Q: A tryptophan sits among the strand residues at this site on the target, a pyridoxamine 5'-phosphate oxidase N-terminal domain-containing protein from Nitrososphaerota. The design facing it is an 84-residue minibinder.

Target sequence: MISLEKIKSEKYIVLETYRKNGEPVKTPVWFVINDDFVYVVTRSNTGKIKRLQNNPKVKFALCTIKGKVTGEWISGTVKILDGNQTKSTIEMRDKKYGFMAKIAKFLSKSKGELCAFSIKID

Starting design: SGAIAAVIAIIIGLIAAIARHVKKNPVEDYYKYDEEEEEKMPEEDEEEVDRQVFESMTTIFTLLEKLGKAEKLLKKLIKEEANQ

The predicted pose of the binder on its target:
Amino acid sequence: MISLEKIKSEKYIVLETYRKNGEPVKTPVWFVINDDFVYVVTRSNTGKIKRLQNNPKVKFALCTIKGKVTGEWISGTVKILDGNQTKSTIEMRDKKYGFMAKIAKFLSKSKGELCAFSIKID
Amino acid sequence: SGAIAAVIAIIIGLIAAIARHVKKNPVEDYYKYDEEEEEKMPEEDEEEVDRQVFESMTTIFTLLEKLGKAEKLLKKLIKEEANQ
Repeated sequence: MISLEKIKSEKYIVLETYRKNGEPVKTPVWFVINDDFVYVVTRSNTGKIKRLQNNPKVKFALCTIKGKVTGEWISGTVKILDGNQTKSTIEMRDKKYGFMAKIAKFLSKSKGELCAFSIKID
Repeated sequence: SGAIAAVIAIIIGLIAAIARHVKKNPVEDYYKYDEEEEEKMPEEDEEEVDRQVFESMTTIFTLLEKLGKAEKLLKKLIKEEANQ
């Protein structure tokens, strides 16, 4: 079992989601660790969410700010969260990323409502 | 104070740069096509779009990190001036 506690303080992962035809799409994202789940906040009108609605299987790995993978790929399964869970996840992200999260929220408003998903390691 | 004004200008410039980058480049969702639609992008265009989305996010993260550092510096300078 990979320990999520060791990566809790890291800032970036590359998330690999899949098109209907199986082609992988890699996107760097912020994340928060809580209770052995990886949480991600994103916008509802994004390709990532569309792909996850079709296929909840993902892989992720630690990366640098430039997106260079620095850790092992970990397989996981996504659950898109309801409104209360999303609110809690946004609070965790805001605590972790501070002022940067405030600016990111403002500048990404055109991509839909904030939403969140959890990743359970397979 | 000149230092405070300079850091504020840097912060405004960084916010403008992020905003301009987001407007000009896709952020996480350029691709609106799926297999069930007859409109398909050529394979080469899809790879280019995916690369652009990836690079856009890393650029945004880089600018956000610079912004976070500038905001911390501004708070420090304001606190030091208040203690004078």

What are the mutants judged on?

A: Every structure and every effect on binding is computed, not measured. Each mutant is made from the best design so far and compared with it.

Q: Does F to L at binder position 54 give a tighter or a looser binder?

A: Looser, by prediction. In the binder's third helix, F54 rests against the target's V14, K26, P28 and G67. Leucine keeps only P28, which suggests it is too small to span this patch.

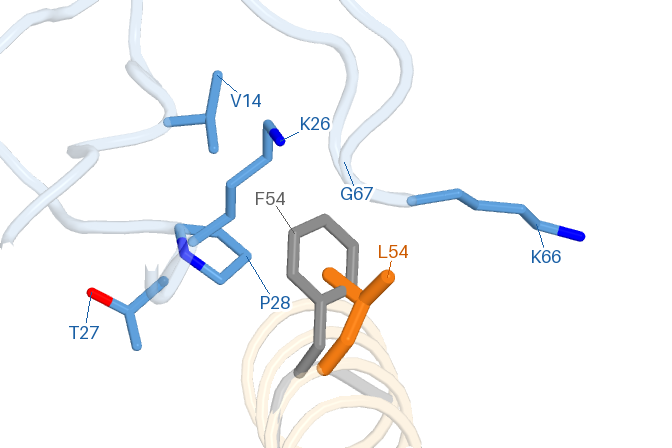
F to L at position 54 is shown with the old side chain gray, the new one orange, and target residues including V14, K26, P28 and G67 blue. Throughout, dashed lines are the polar contacts of just the one model drawn; the discussion ignores those that don't recur across predictions.

Q: Does F to S at position 54 qualify as an improvement?

A: It doesn't; predicted binding goes down. Serine only grazes the target's K26 and P28. Both smaller side chains seem to leave uncovered a surface that the ring fills, so F54 stays.

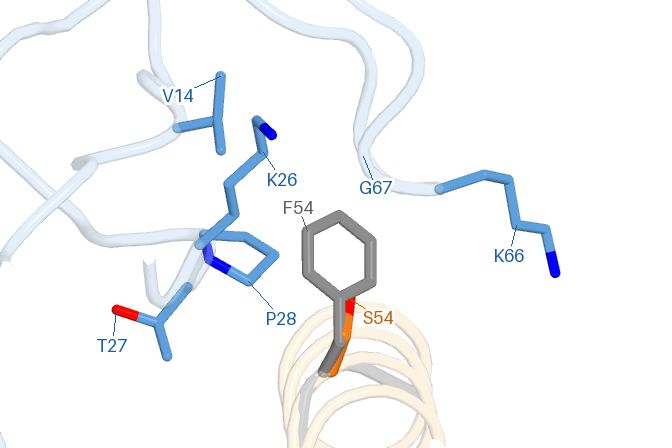
F to S at position 54 is shown beside target V14, K26, P28 and G67.

Q: Which way does binding move with V to Q at position 27?

A: Sharply downward in the prediction. V27, in a binder loop, only brushes the target's K111. The mutant cannot be placed reliably on the target, and that faint contact doesn't explain why.

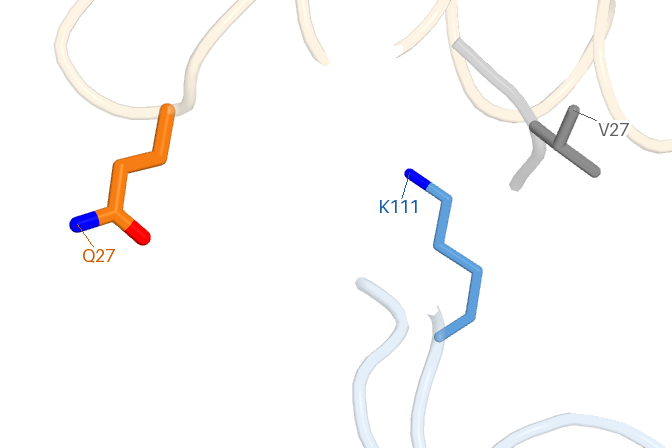
V to Q at position 27 is overlaid on the earlier pose, near target K111.

Q: Is I to W at position 18 likely to hurt the interaction?

A: Yes, it is expected to hurt badly. I18, in the binder's first helix, lies against the target's L107, and the mutant has no dependable bound arrangement. Tryptophan may be too bulky for this meeting of aliphatic side chains.

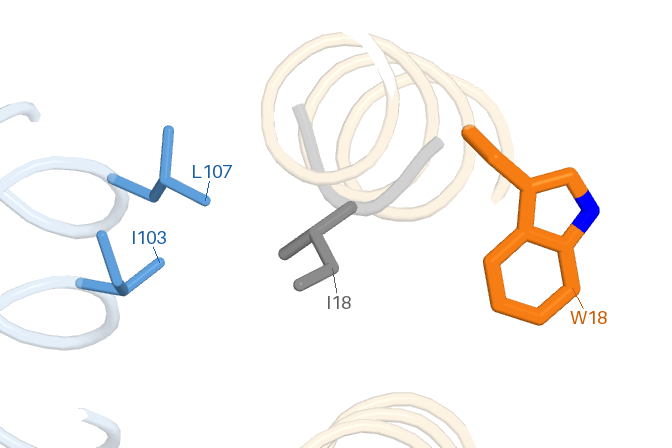
I to W at position 18 is overlaid on the earlier pose, near target I103 and L107.

Q: What does E to F at position 71 do to affinity?

A: It greatly reduces predicted affinity. The binder's E71, in the third helix, leans on the target's F99. Pairing two rings sounds attractive, yet the mutant's placement becomes uncertain. Perhaps the position needs a polar tip facing water.

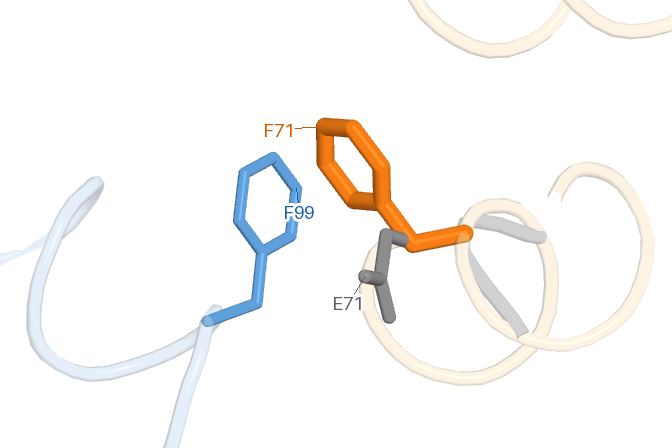
E to F at position 71 is overlaid on the earlier pose, near target F99.

Q: Is binding tighter or looser with M to A at position 57?

A: Neither; modelled affinity is about the same. Both side chains touch the target's P28 from the third helix, so methionine's extra length appears dispensable. With no gain, M57 stays.

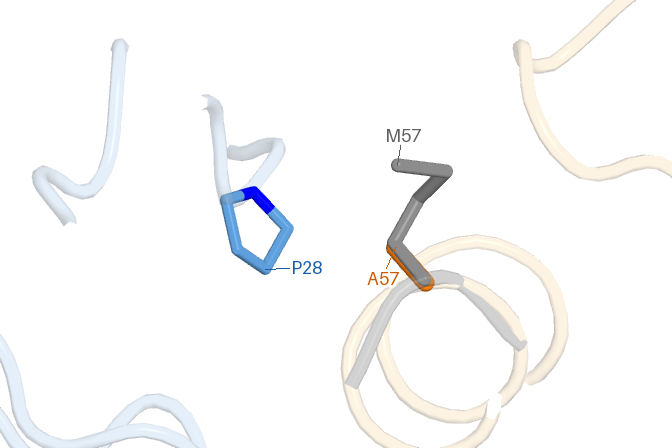
M to A at position 57 is shown beside target P28.

Q: Does F to W at position 61 count as a gain?

A: No, computed binding falls steeply. From the third helix, F61 nestles among the target's Y12, P28, V29, I65 and that strand tryptophan, W30. No trustworthy complex emerges for the mutant, plausibly because the larger ring overfills a snug hydrophobic pocket.

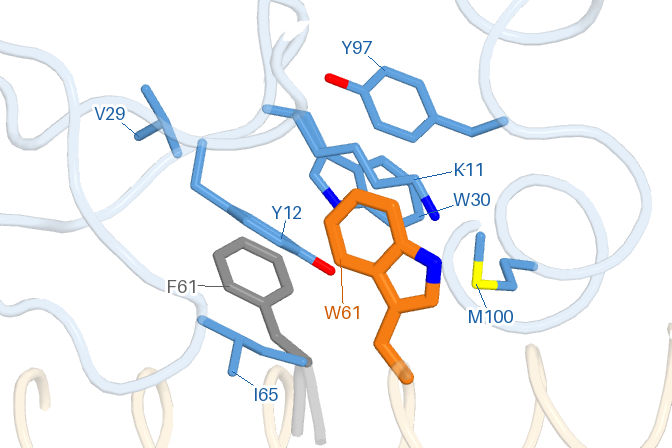
F to W at position 61 is overlaid on the earlier pose, among target Y12, V29, W30 and I65.

Q: In which direction does D to H at position 29 shift binding?

A: Far downward, as modelled. The binder's loop residue D29 touches the target's G47 and hydrogen-bonds to its backbone. The mutant's position on the target is unresolved; a histidine ring may be unable to replace a compact carboxylate there.

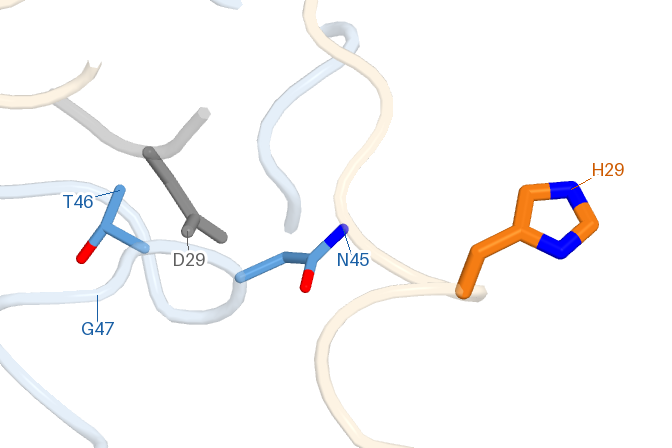
D to H at position 29 is overlaid on the earlier pose, near target N45, T46 and G47.

Q: Would I to Y at position 15 harm the interaction?

A: No, it is predicted to stay about the same. I15, in the first helix, skims the target's I103 and L107, whereas tyrosine settles against both and F106. More contact brings no clear benefit here, and I15 remains.

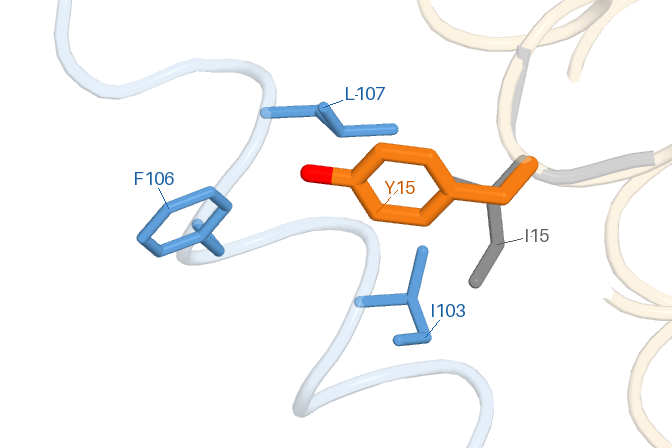
I to Y at position 15 is shown beside target I103, F106 and L107.

Q: How does E to L at position 43 affect affinity?

A: It leaves computed affinity essentially alone. E43, in the third helix, has no lasting target contact, and leucine just reaches the target's E23. The binder's E46 gains a salt bridge to the target's R19, without evident benefit, so the substitution is dropped.

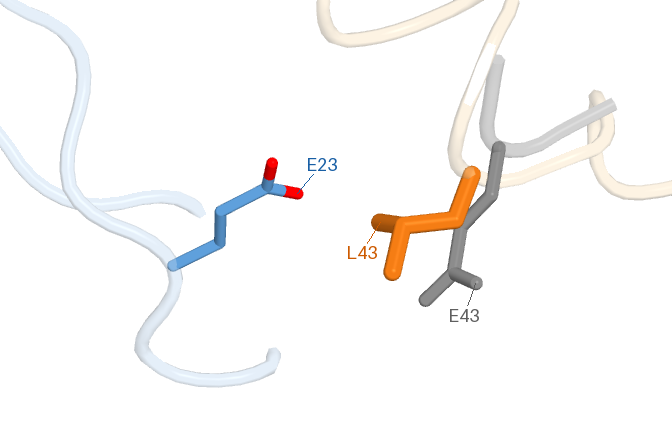
E to L at position 43 is shown beside target E23.

Q: Does K to F at position 32 tighten or loosen binding?

A: Neither, according to the prediction. Neither side chain steadily engages the target from this loop position, which probably explains the indifference. K32 is retained.

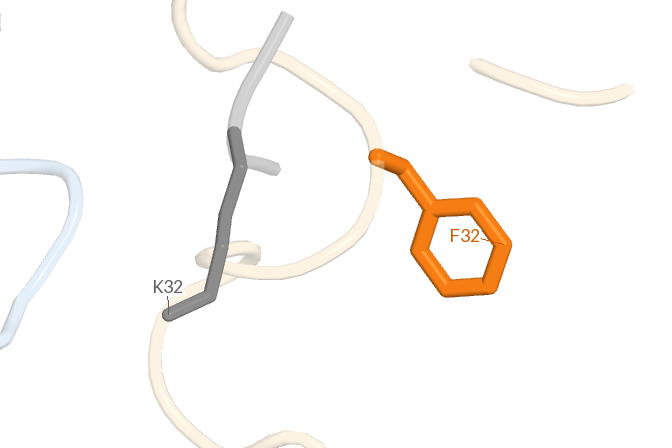
K to F at position 32 is shown with the old binder laid onto the new pose and no target residue close enough to draw.

Q: Does D to Q at position 50 qualify as an improvement?

A: It doesn't; predicted binding drops a long way. D50, in the third helix, forms a salt bridge with the target's R19. Neutral glutamine cannot supply that charge pairing, which may be why the mutant finds no convincing placement.

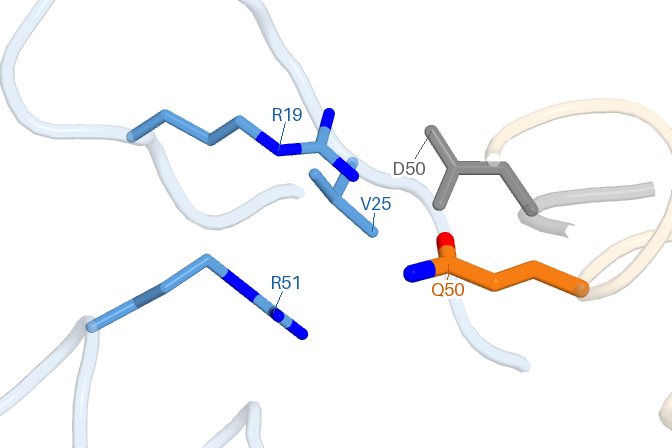
D to Q at position 50 is overlaid on the earlier pose, near target R19, V25 and R51.

Q: Which way does Y to W at position 31 take binding?

A: Upward: modelled binding improves. In the binder's loop, tyrosine lightly touches the target's R19 and G47, and tryptophan just as lightly touches its K50. These contacts don't account for the gain, but W31 is carried forward in the best design so far.

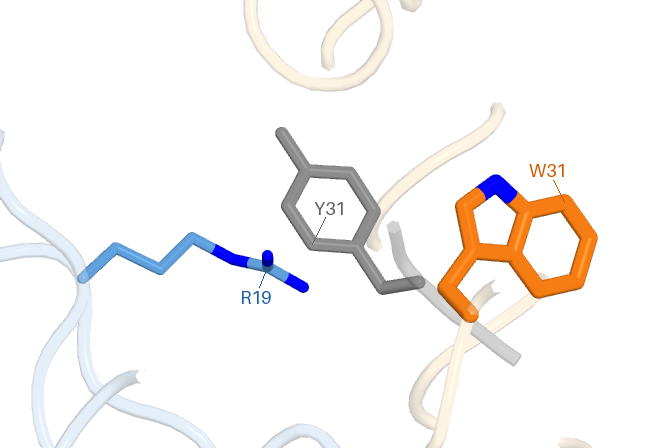
Y to W at position 31 is shown beside target R19.

Q: Is E to R at position 46 likely to hurt?

A: No, it is expected to help. E46, in the third helix, puts a negative charge near the target's E23. Arginine turns that repulsion into a salt bridge and also rests against the target's R19, despite their like charges.

The new pairing apparently outweighs both that drawback and some losses in the binder's loop, where E28 leaves the target's T46, and D29 gives up a backbone hydrogen bond to its G47 and a salt bridge to its R51. R46 joins W31 in the best design so far.

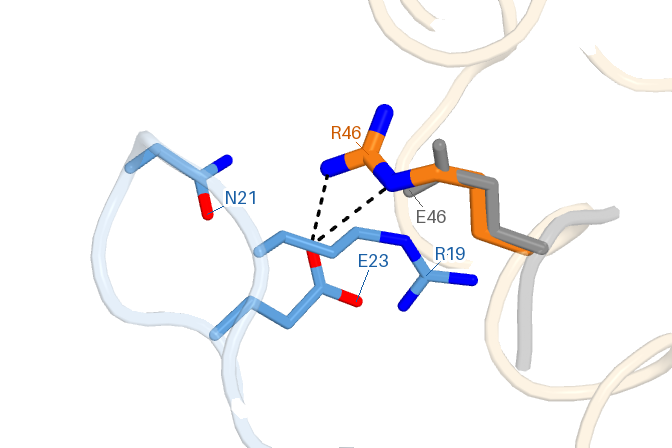
E to R at position 46 is shown beside target R19, N21 and E23.

Q: What does R to G at position 46 do to affinity?

A: It cuts predicted affinity severely. Glycine loses the contacts with the target's E23 and R19, and the binder's E38 also loses a salt bridge to R19. Merely avoiding a negative charge seems no match for a positive one, though glycine may also destabilize the helix. R46 stays.

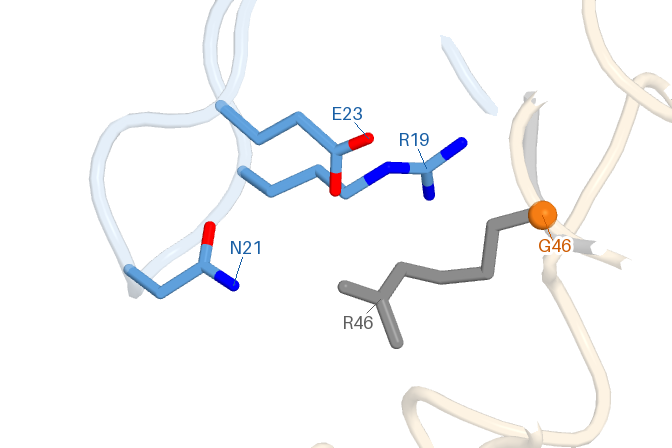
R to G at position 46 is shown beside target R19, N21 and E23.

Q: Is the mutant with D to L at position 50 tighter or looser?

A: Looser, as computed. Leucine preserves contact with the target's V25 and removes a like charge near its E23, but forfeits the salt bridge to R19. Both neutral replacements fare worse than aspartate, which points to the value of its charge, and D50 is kept.

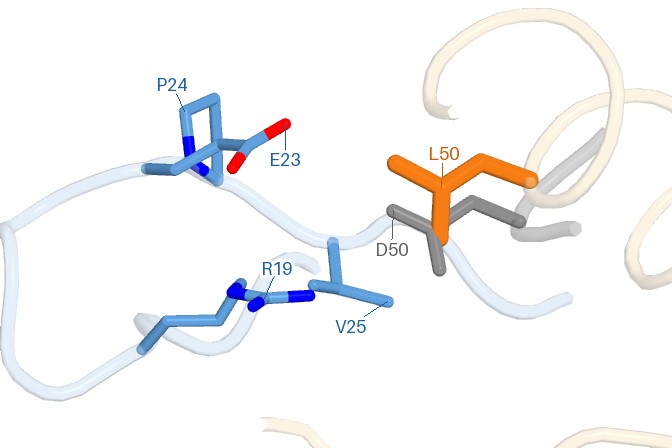
D to L at position 50 is shown beside target R19, E23 and V25.

Q: Does E to V at position 38 count as a gain?

A: It does; predicted binding goes up, and V38 is kept. In the second helix, valine gives up glutamate's salt bridge to the target's R19 and scarcely reaches that residue. The binder's W31 also leaves the target's N45. Meanwhile the binder's E28 gains contact with the target's T46 and G47 and a hydrogen bond to the backbone of its K48, so the benefit may come indirectly from a better-seated loop.

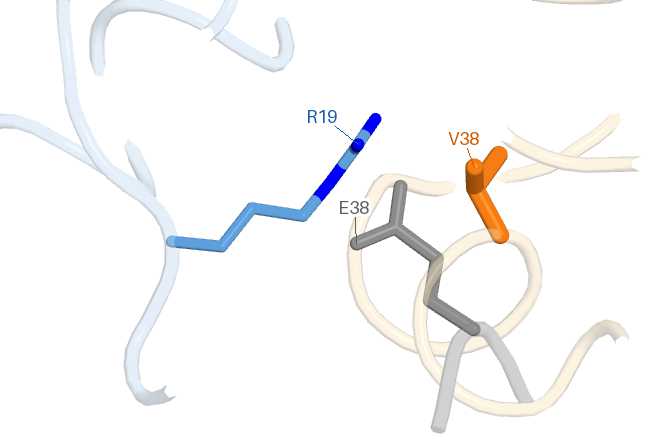
E to V at position 38 is shown beside target R19.

Q: Which design comes out best overall?

A: The one combining Y to W at position 31, E to R at position 46 and E to V at position 38. It is predicted to bind far better than the start, with a confidently modelled interface.

Final design: SGAIAAVIAIIIGLIAAIARHVKKNPVEDYWKYDEEEVEKMPEEDREEVDRQVFESMTTIFTLLEKLGKAEKLLKKLIKEEANQ

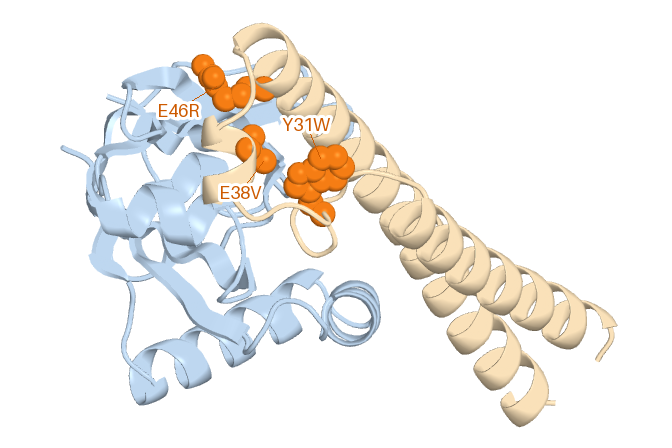
The whole final complex is shown with the target pale blue, the binder pale orange and the side chains that differ from the start as orange spheres.

Q: What does this target want from a binder?

A: The predictions favor a hydrophobic face on the third helix, with phenylalanine at 54 over the target's V14, K26 and P28, and at 61 beside its Y12 and W30. The binder's I18, L64 and L67 extend that cover onto the target helix around I103 and L107, although the two leucines go untested.

Around this core they favor matched charges: aspartate at 50 for the target's R19, and arginine at 46 for its E23. In the final model, the binder's E28 and E35 also meet the target's basic stretch from K48 to R51. Tryptophan at 31 and valine at 38 are preferred, for less certain reasons.

They disfavor smaller side chains at 54, tryptophan at 18 or 61, neutral replacements at 50 and glycine at 46, along with glutamine at 27, histidine at 29 and phenylalanine at 71. The substitutions at 15, 32, 43 and 57 are tolerated but bring no predicted gain.